Q: The target is the bacterial potassium binding protein Kbp, with this sequence: MGLFDFFRRDAGKKLGGTETPDAEHIKAEVGRLGLDVQGLDVAVNGDTVTVKGQAASQEAKEKAVLVAGNVHGVSKVEEQITVAQAQPESQFYTVQSGDTLSKVAKQFYHDANKYPAIFDANRPMLKDPDEIYPGQVLRIPPAA

The starting design is a 64-residue minibinder: SPFEGLSGEELDEIFPYFRAFEAYLERRELRGEIDEEYRRDKAEVEYYFKQFRRIYREYRRRKQ

Co-folded model of the target and the binder:
Amino acid sequence: MGLFDFFRRDAGKKLGGTETPDAEHIKAEVGRLGLDVQGLDVAVNGDTVTVKGQAASQEAKEKAVLVAGNVHGVSKVEEQITVAQAQPESQFYTVQSGDTLSKVAKQFYHDANKYPAIFDANRPMLKDPDEIYPGQVLRIPPAA
Amino acid sequence: SPFEGLSGEELDEIFPYFRAFEAYLERRELRGEIDEEYRRDKAEVEYYFKQFRRIYREYRRRKQ
């Protein structure tokens, strides 16, 4: 059986042998990405993930939510993360078919050339500005 | 390459599964389950994902 047949037919079975997200994997991914969230706790109930903790910044909070929300099998993130200092919140956008970061930047900033700000706001989870996909959730920071 | 001739829509459908498979392998590694099956699956994913990424990046660049 080729890899493609696996991805199209059996990907869910191979992807952990479970129908639910893995809380320990989400915690490990937040830690691996260097997101400063103290007391991080992750709980899974079906396709809903609950994330708790104390984030050093609004950016760290939002990125931790993105990590959880972009895990295969997650439909909803319920966050209970406190932030020590109030900071402007980003908008969250679900990538649609045909989107590029330039098109998203044009939509939110009225300037397609500002896509690097969106790319930087989603690092390190997003490694390449050309590798967004439909259903992916991005954080869109306020215009500089 | 097995990805040659796929439509942009098909490429967009496949990319999330590569990401999910990488996450699966990371979970295996985190649990210390680094056996022969893990090594084979990791090598296969790395081989195909490298090929896929080149095609996918070109497709996405052309849409920008």
């Amino acid at each position: 059986m080729g890899l493609f047949d696996f991805f199209r037919r059996d990907a869910g079975k191979k992807l952990g042998g479970t129908e639910t997200p893995d809380a320990e994997h989400i915690k490990a991914e937040v830690g691996r990405l260097g997101l400063d969230v103290q007391g991080l706790d992750v709980a899974v109930n079906g396709d809903t993930v609950t994330v708790k903790g104390q984030a050093a910044s609004q950016e760290a909070k939002e990125k931790a939510v993105l990590v959880a929300g972009n895990v295969h099998g997650v439909s909803k993130v319920e966050e209970q993360i406190t932030v020590a200092q109030a900071q402007p919140e980003s908008q969250f956008y679900t990538v649609q078919s045909g989107d590029t970061l330039s098109k998203v930047a044009k939509q939110f900033y009225h300037d397609a050339n500002k896509y690097p700000a969106i790319f930087d706001a989603n690092r390190p989870m997003l490694k390449d500005p050309d590798e967004i996909y439909p259903g992916q959730v991005l954080r869109i920071p306020p215009a500089a | 390459s097995p990805f040659e001739g796929l439509s942009g829509e098909e490429l967009d459908e496949i990319f999330p599964y590569f990401r999910a498979f990488e996450a699966y392998l990371e979970r295996r590694e985190l649990r210390g389950e680094i056996d022969e099956e893990y090594r084979r699956d990791k090598a296969e994913v790395e081989y195909y994902f490298k090929q896929f990424r080149r095609i996918y990046r070109e497709y996405r660049r052309r849409k920008q």

How does it sit on Kbp?

A: It uses two helices. The first lays hydrophobic side chains against target Phe4, Phe7 and Tyr133. The second brings arginines up to an acidic target loop containing Asp128, Asp130 and Glu131. Every structure and outcome here is computed, and none is confirmed by experiment.

Q: What happens on changing binder tyrosine 17 to leucine and lysine 63 to leucine?

A: Tyr17 rests against target Phe7 and Ala11, and Lys63 against target Gly98. The mutant ranks higher than the start and becomes the current lead. Leu17 only grazes target Leu15, while Leu63 stays on Gly98 and adds a hydrogen bond from its backbone to target Lys103. Binder Arg60 also gains a bond to the backbone of target Ile132. The second helix may sit better, though neither substitution can be credited alone.

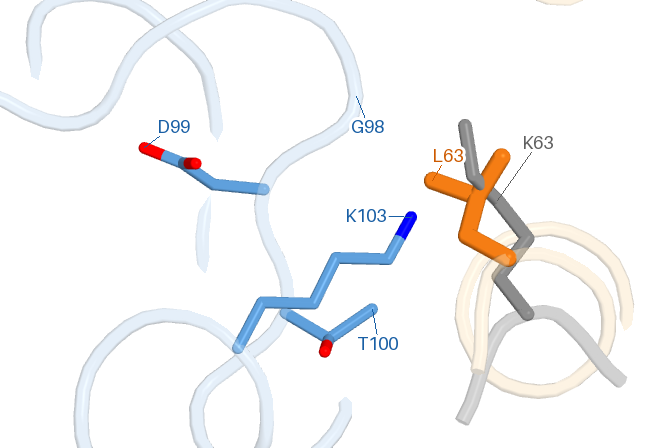
Lysine 63 to leucine near target Gly98 and Lys103, with the old side chain gray, the new one orange and target residues blue. Each close-up shows one of several predicted models, with close polar atoms joined by dashes; some don't hold up in repeat predictions, and the text doesn't count them.

Q: How about phenylalanine 18 to valine with arginine 60 to leucine?

A: Binder Phe18 lies on target Phe7, and Arg60 hydrogen-bonds to the target backbone at Asp99 and Ile132. This pair is computed to be strongly unfavorable, and no reliable placement emerges. Valine has less reach than the ring, and leucine's side chain cannot donate hydrogen bonds, so either loss could be responsible.

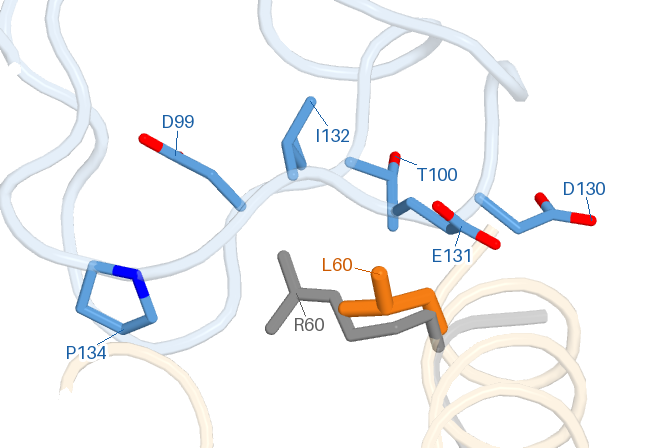
Arginine 60 to leucine, overlaid on the earlier pose, near target Asp99, Asp130 and Ile132.

Q: And phenylalanine 3 to leucine?

A: Phe3, in the binder's opening loop, has no consistent target contact in the current lead. The mutant underperforms in silico. Leu3 finds no partner either, while binder Pro2 leaves target Leu3 and binder Tyr56 meets target Glu131. These shifts do not clearly explain the result.

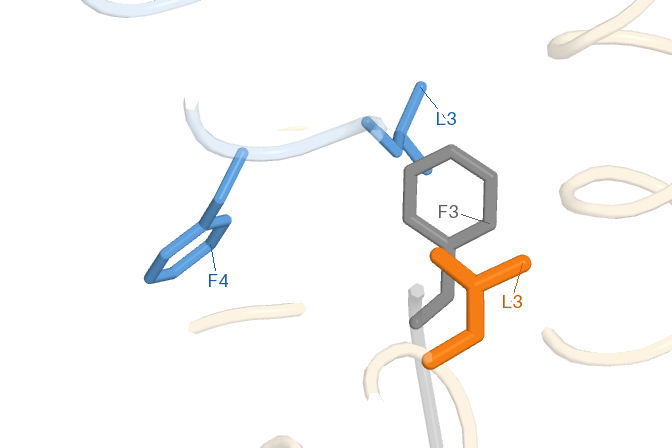
Binder phenylalanine 3 to leucine beside target Leu3 and Phe4.

Q: What does phenylalanine 21 to tyrosine do, together with arginine 61 to methionine?

A: Binder Phe21 touches target Phe7 and Lys14, and Arg61 forms a salt bridge with target Asp130. The combination ranks lower. Tyr21 keeps those neighbors, adds target Leu15 and hydrogen-bonds to Lys14, but Met61 hardly reaches Asp130. Losing the charge pair may outweigh the new bond, although the substitutions are not separated.

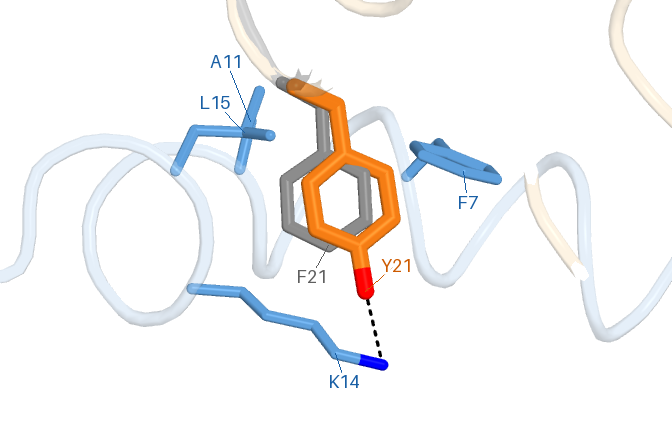
Phenylalanine 21 to tyrosine among target Phe7, Ala11, Lys14 and Leu15.

Q: What about tyrosine 56 to isoleucine?

A: From the binder's second helix, Tyr56 hydrogen-bonds to the backbone of target Ile132. The mutant is far less likely to bind, by the model, and its position on Kbp is uncertain. Isoleucine is shorter and has no hydroxyl, so it probably removes an anchor to this loop.

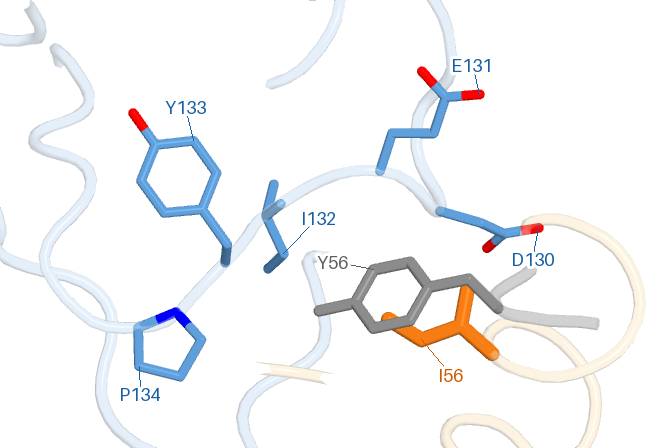
Tyrosine 56 to isoleucine near target Glu131, Ile132 and Tyr133.

Q: Suppose the substitutions are aspartate 12 to arginine and glutamate 13 to isoleucine?

A: Early in the binder's first helix, Asp12 touches target Pro134 and Glu13 pairs with target Arg8. The changes are predicted to be severely deleterious, leaving no dependable arrangement of the complex. A bulky positive residue at 12, the loss of the salt bridge at 13, or both could account for it.

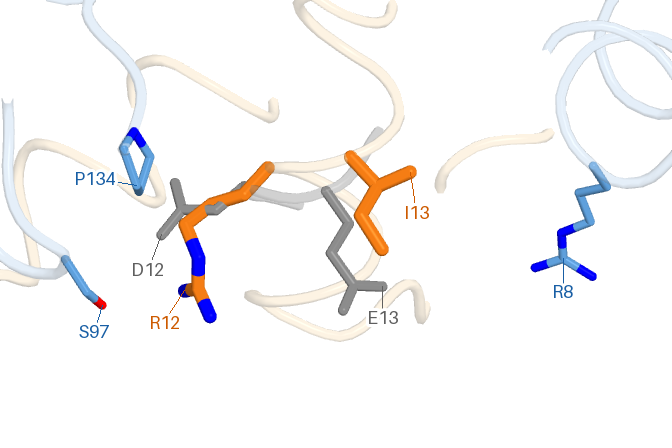
Aspartate 12 to arginine and glutamate 13 to isoleucine, with target Arg8, Ser97 and Pro134.

Q: How does isoleucine 14 to asparagine fare with phenylalanine 21 to tryptophan?

A: Binder Ile14 sits against target Phe4, and Phe21 against target Phe7 and Lys14. This mutant ranks far lower and cannot be placed with confidence. Asparagine puts a polar group against an oily surface, and tryptophan may be too large, but their effects cannot be told apart.

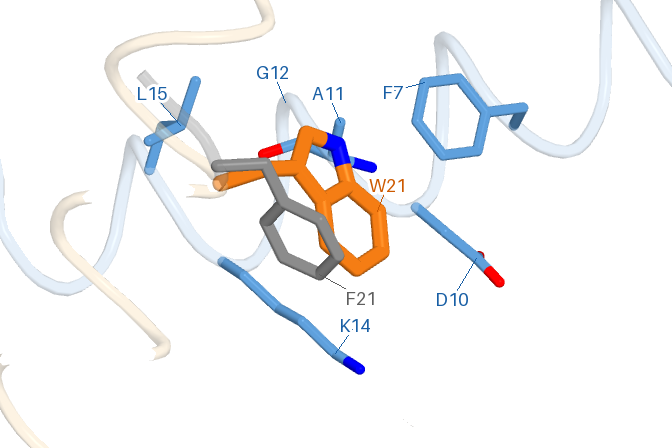
Phenylalanine 21 to tryptophan, overlaid on the earlier pose, near target Phe7, Ala11 and Lys14.

Q: And phenylalanine 15 to arginine?

A: Binder Phe15 lies across target Glu131 and Tyr133. The substitution is computed to be highly unfavorable, with no trustworthy binding geometry. Although arginine could in principle pair with the glutamate, the result suggests that this spot needs nonpolar packing.

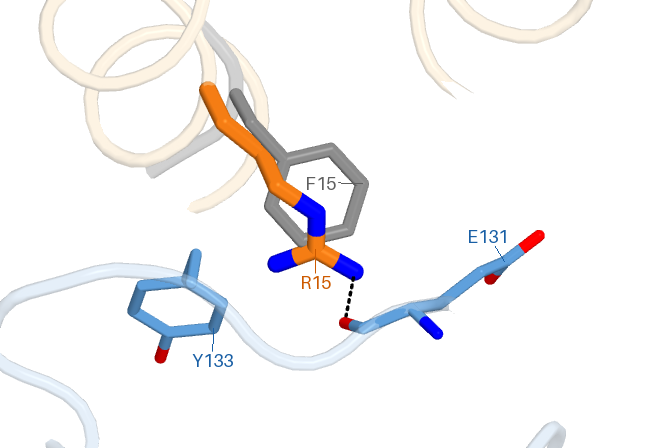
Phenylalanine 15 to arginine beside target Glu131 and Tyr133.

Q: What comes of valine 45 to isoleucine?

A: Val45, in the binder's second helix, makes no lasting contact with the target. The change is predicted to be neutral and is not carried forward. Ile45 reaches target Phe7, while binder Glu37 loses its salt bridge to target Lys14, so the gain and loss may cancel.

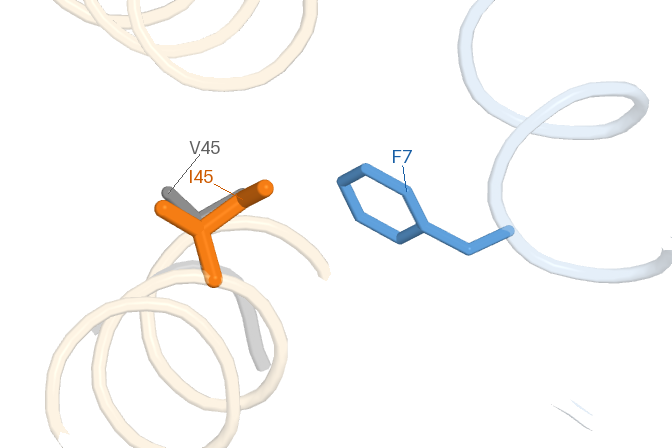
Valine 45 to isoleucine near target Phe7.

Q: What about alanine 23 to glutamine?

A: Ala23, in the binder's first helix, just brushes target His25. The mutant outperforms the current lead in silico and replaces it. Gln23 fits against target His25 and Val71 and hydrogen-bonds to the backbone of Asn70 and His72. Its amide apparently reaches polar groups that alanine cannot, outweighing a lost salt bridge between binder Arg31 and target Asp22.

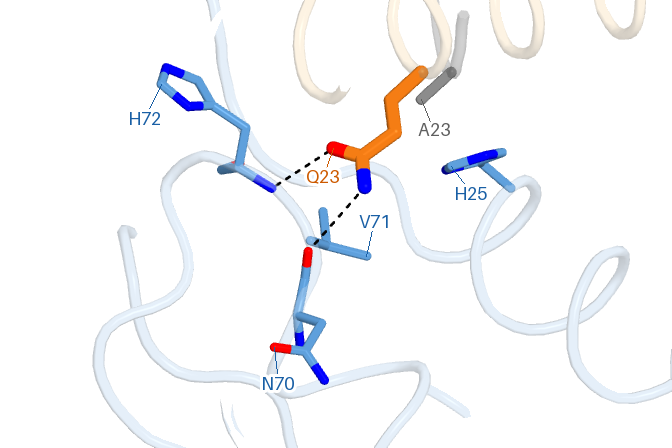
Alanine 23 to glutamine among target His25, Asn70, Val71 and His72.

Q: One turn along, how does arginine 27 to glutamate do?

A: Binder Arg27 forms a salt bridge with target Glu19 and leans on Asp22 and His25. With the charge reversed, the design ranks much lower. Glu27 still touches Asp22 and His25, but the bridge is gone, as is the bond from binder Gln23 to target Asn70. Repulsion from this acidic patch is the likely cause.

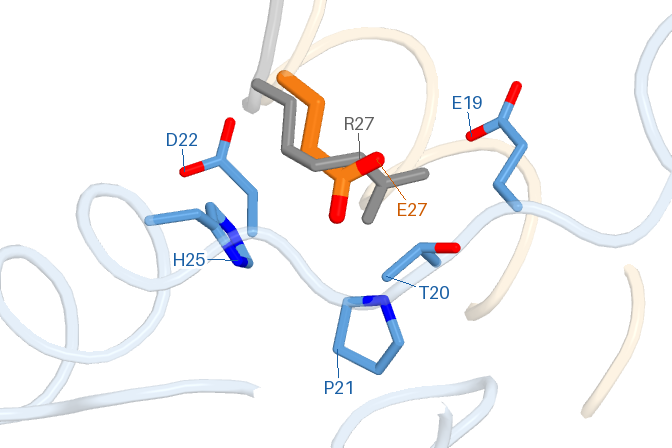
Arginine 27 to glutamate near target Glu19, Asp22 and His25.

Q: What happens with phenylalanine 15 to methionine plus arginine 60 to lysine?

A: Binder Phe15 covers target Glu131 and Tyr133, while Arg60 bonds to the target backbone at Asp99 and Ile132. The pair is predicted to be beneficial, and both substitutions enter the current lead. Met15 keeps the ring's partners, and Lys60 holds Asp99 but releases Ile132. Binder Asp12 gains hydrogen bonds to target Ser97 and the Gly98 backbone, while binder Leu63 loses its bond to target Lys103. Keeping 15 nonpolar and 60 positive while changing their shapes may let Asp12 settle in, though neither substitution is isolated.

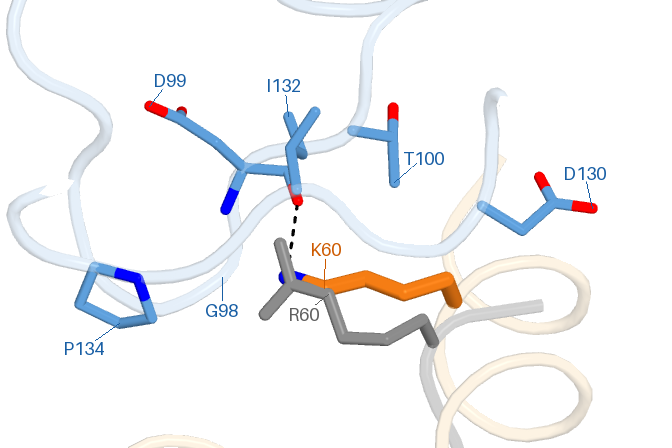
Arginine 60 to lysine near target Asp99, Asp130 and Ile132.

Q: And proline 2 to isoleucine?

A: In the current lead, binder Pro2 has no regular partner on the target. The mutant ranks about the same, so proline stays. Ile2 touches target Gly2, and binder Gln64 meets target Ser102. Such contacts at the chain ends are perhaps too mobile to matter.

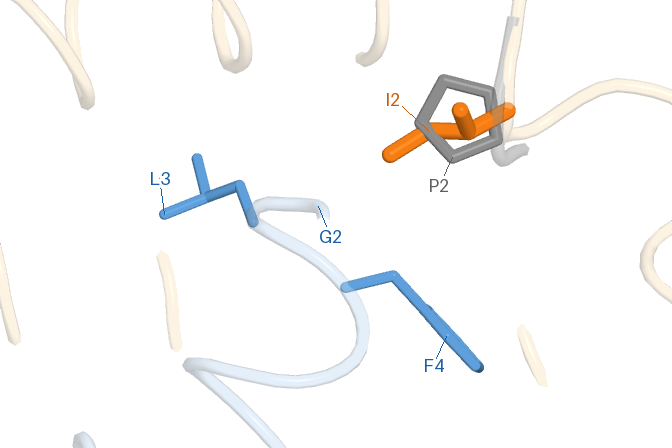
Binder proline 2 to isoleucine beside target Gly2, Leu3 and Phe4.

Q: How about leucine 17 to valine with phenylalanine 18 to asparagine?

A: Binder Leu17 has no persistent target contact here, whereas Phe18 rests on target Phe7. By the model, this mutant is much less likely to bind, and its placement is unresolved. Both mutants that remove the Phe18 ring fare similarly, suggesting that it matters. Each carries another substitution, however, and valine and asparagine are also poor helix formers.

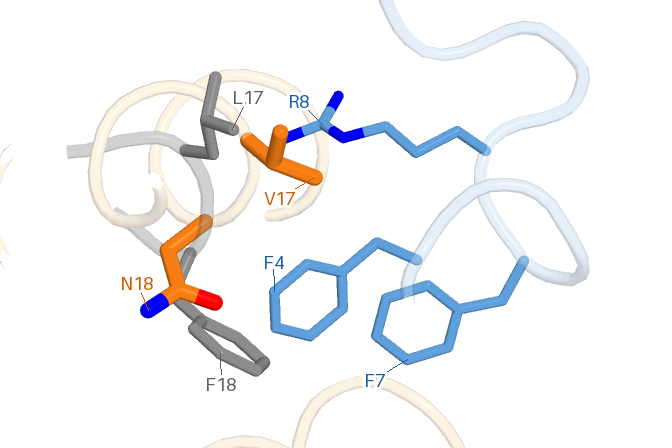
Leucine 17 to valine and phenylalanine 18 to asparagine, overlaid on the earlier pose, near target Phe4, Phe7 and Arg8.

Q: What of aspartate 12 to arginine with methionine 15 to phenylalanine?

A: Binder Asp12 bonds to target Ser97 and Gly98 and touches Pro134, while Met15 lies on target Glu131 and Tyr133. The mutant underperforms by a wide margin in silico. Phe15 keeps the same partners, and Arg12 retains Ser97 and Pro134 but loses Gly98. Salt bridges from binder Arg19 to target Glu131 and binder Arg31 to target Asp22 also disappear. Arginine seems the likelier cause, since earlier leads accommodate Phe15.

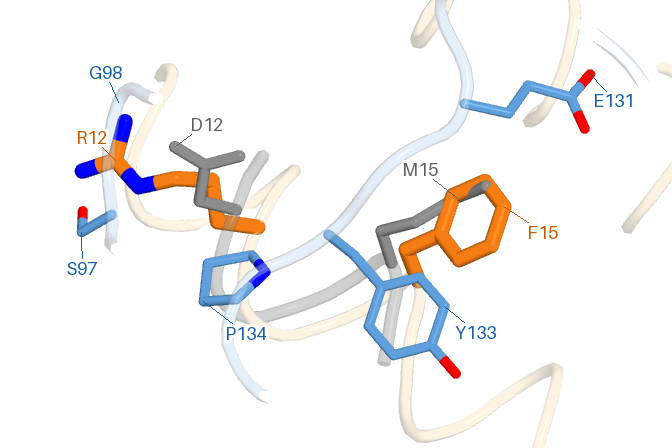
Aspartate 12 to arginine and methionine 15 to phenylalanine, with target Ser97, Gly98, Glu131 and Tyr133.

Q: What does aspartate 12 to isoleucine do alone?

A: It replaces the binder carboxylate that bonds to target Ser97 and Gly98, and is computed to be very unfavorable. Ile12 keeps only the contact with target Pro134, and binder Arg19 ends up near the like-charged target Lys127. Packing alone apparently cannot replace a short hydrogen-bond acceptor here.

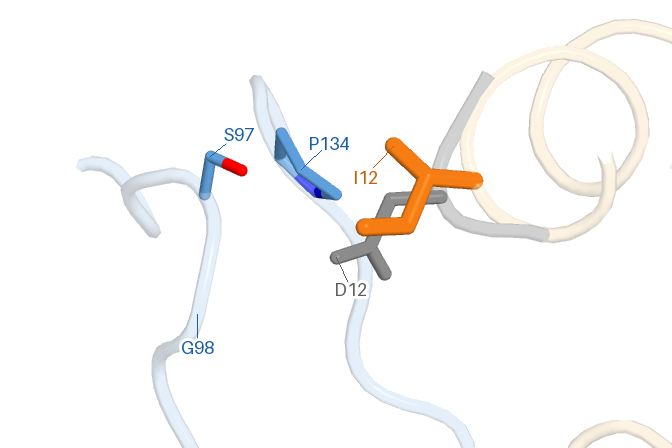
Aspartate 12 to isoleucine near target Ser97, Gly98 and Pro134.

Q: And aspartate 12 to arginine with phenylalanine 49 to methionine?

A: Binder Asp12 engages target Ser97, Gly98 and Pro134, while Phe49 in the second helix has no stable target contact. The mutant ranks far below the current lead, with no convincing fit to Kbp. That agrees with the other Asp12 replacements, though Met49 might also disturb the binder's own packing.

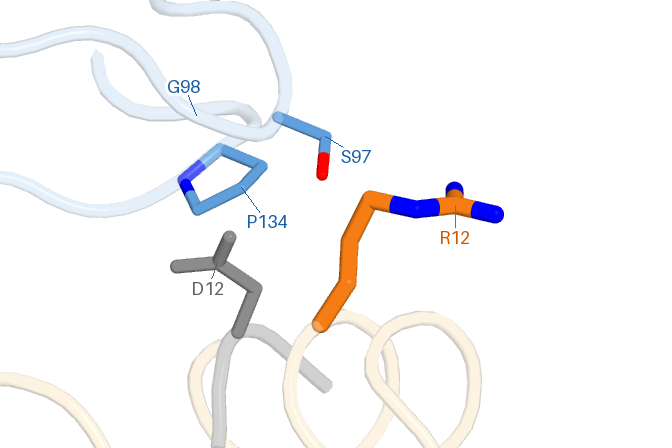
Aspartate 12 to arginine beside target Ser97, Gly98 and Pro134.

Q: Which design ranks highest overall?

A: The one carrying Met15, Leu17, Gln23, Lys60 and Leu63. It ranks far higher than the start, and its interface is predicted with confidence. Its sequence is: SPFEGLSGEELDEIMPLFRAFEQYLERRELRGEIDEEYRRDKAEVEYYFKQFRRIYREYKRRLQ

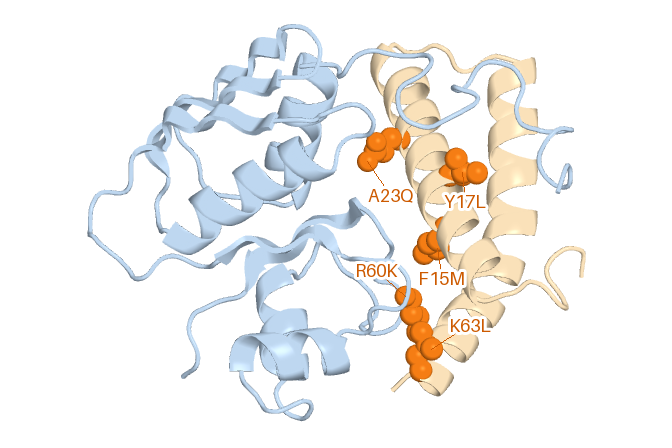
The final complex, with the target pale blue, the binder pale orange and side chains that differ from the start as orange spheres.

Q: So what does Kbp want from a binder?

A: The predictions favor side chains that hydrogen-bond to the target's exposed backbone: a short acceptor like binder Asp12 for target Gly98, an amide at 23 for target Asn70 and His72, and tyrosine at 56 for target Ile132. They also favor positive charge facing its acidic patches, most clearly binder Arg27 near target Glu19, and probably lysine or arginine at 60 and arginine at 61 near target Asp130. Binder Arg53 and Arg57 pair with target Glu131 too, though no mutant tests them.

For packing, they favor methionine or phenylalanine at binder position 15, against target Tyr133, and keeping binder Phe3. Binder Ile14, Phe18 and Phe21 seem worth retaining along the target stretch from Phe4 to Ala11, although that evidence comes from paired substitutions. The changes to avoid, by the model, are arginine or isoleucine at 12, arginine at 15, an acid at 27, and nonpolar replacements for the side chains that bond to the target's backbone.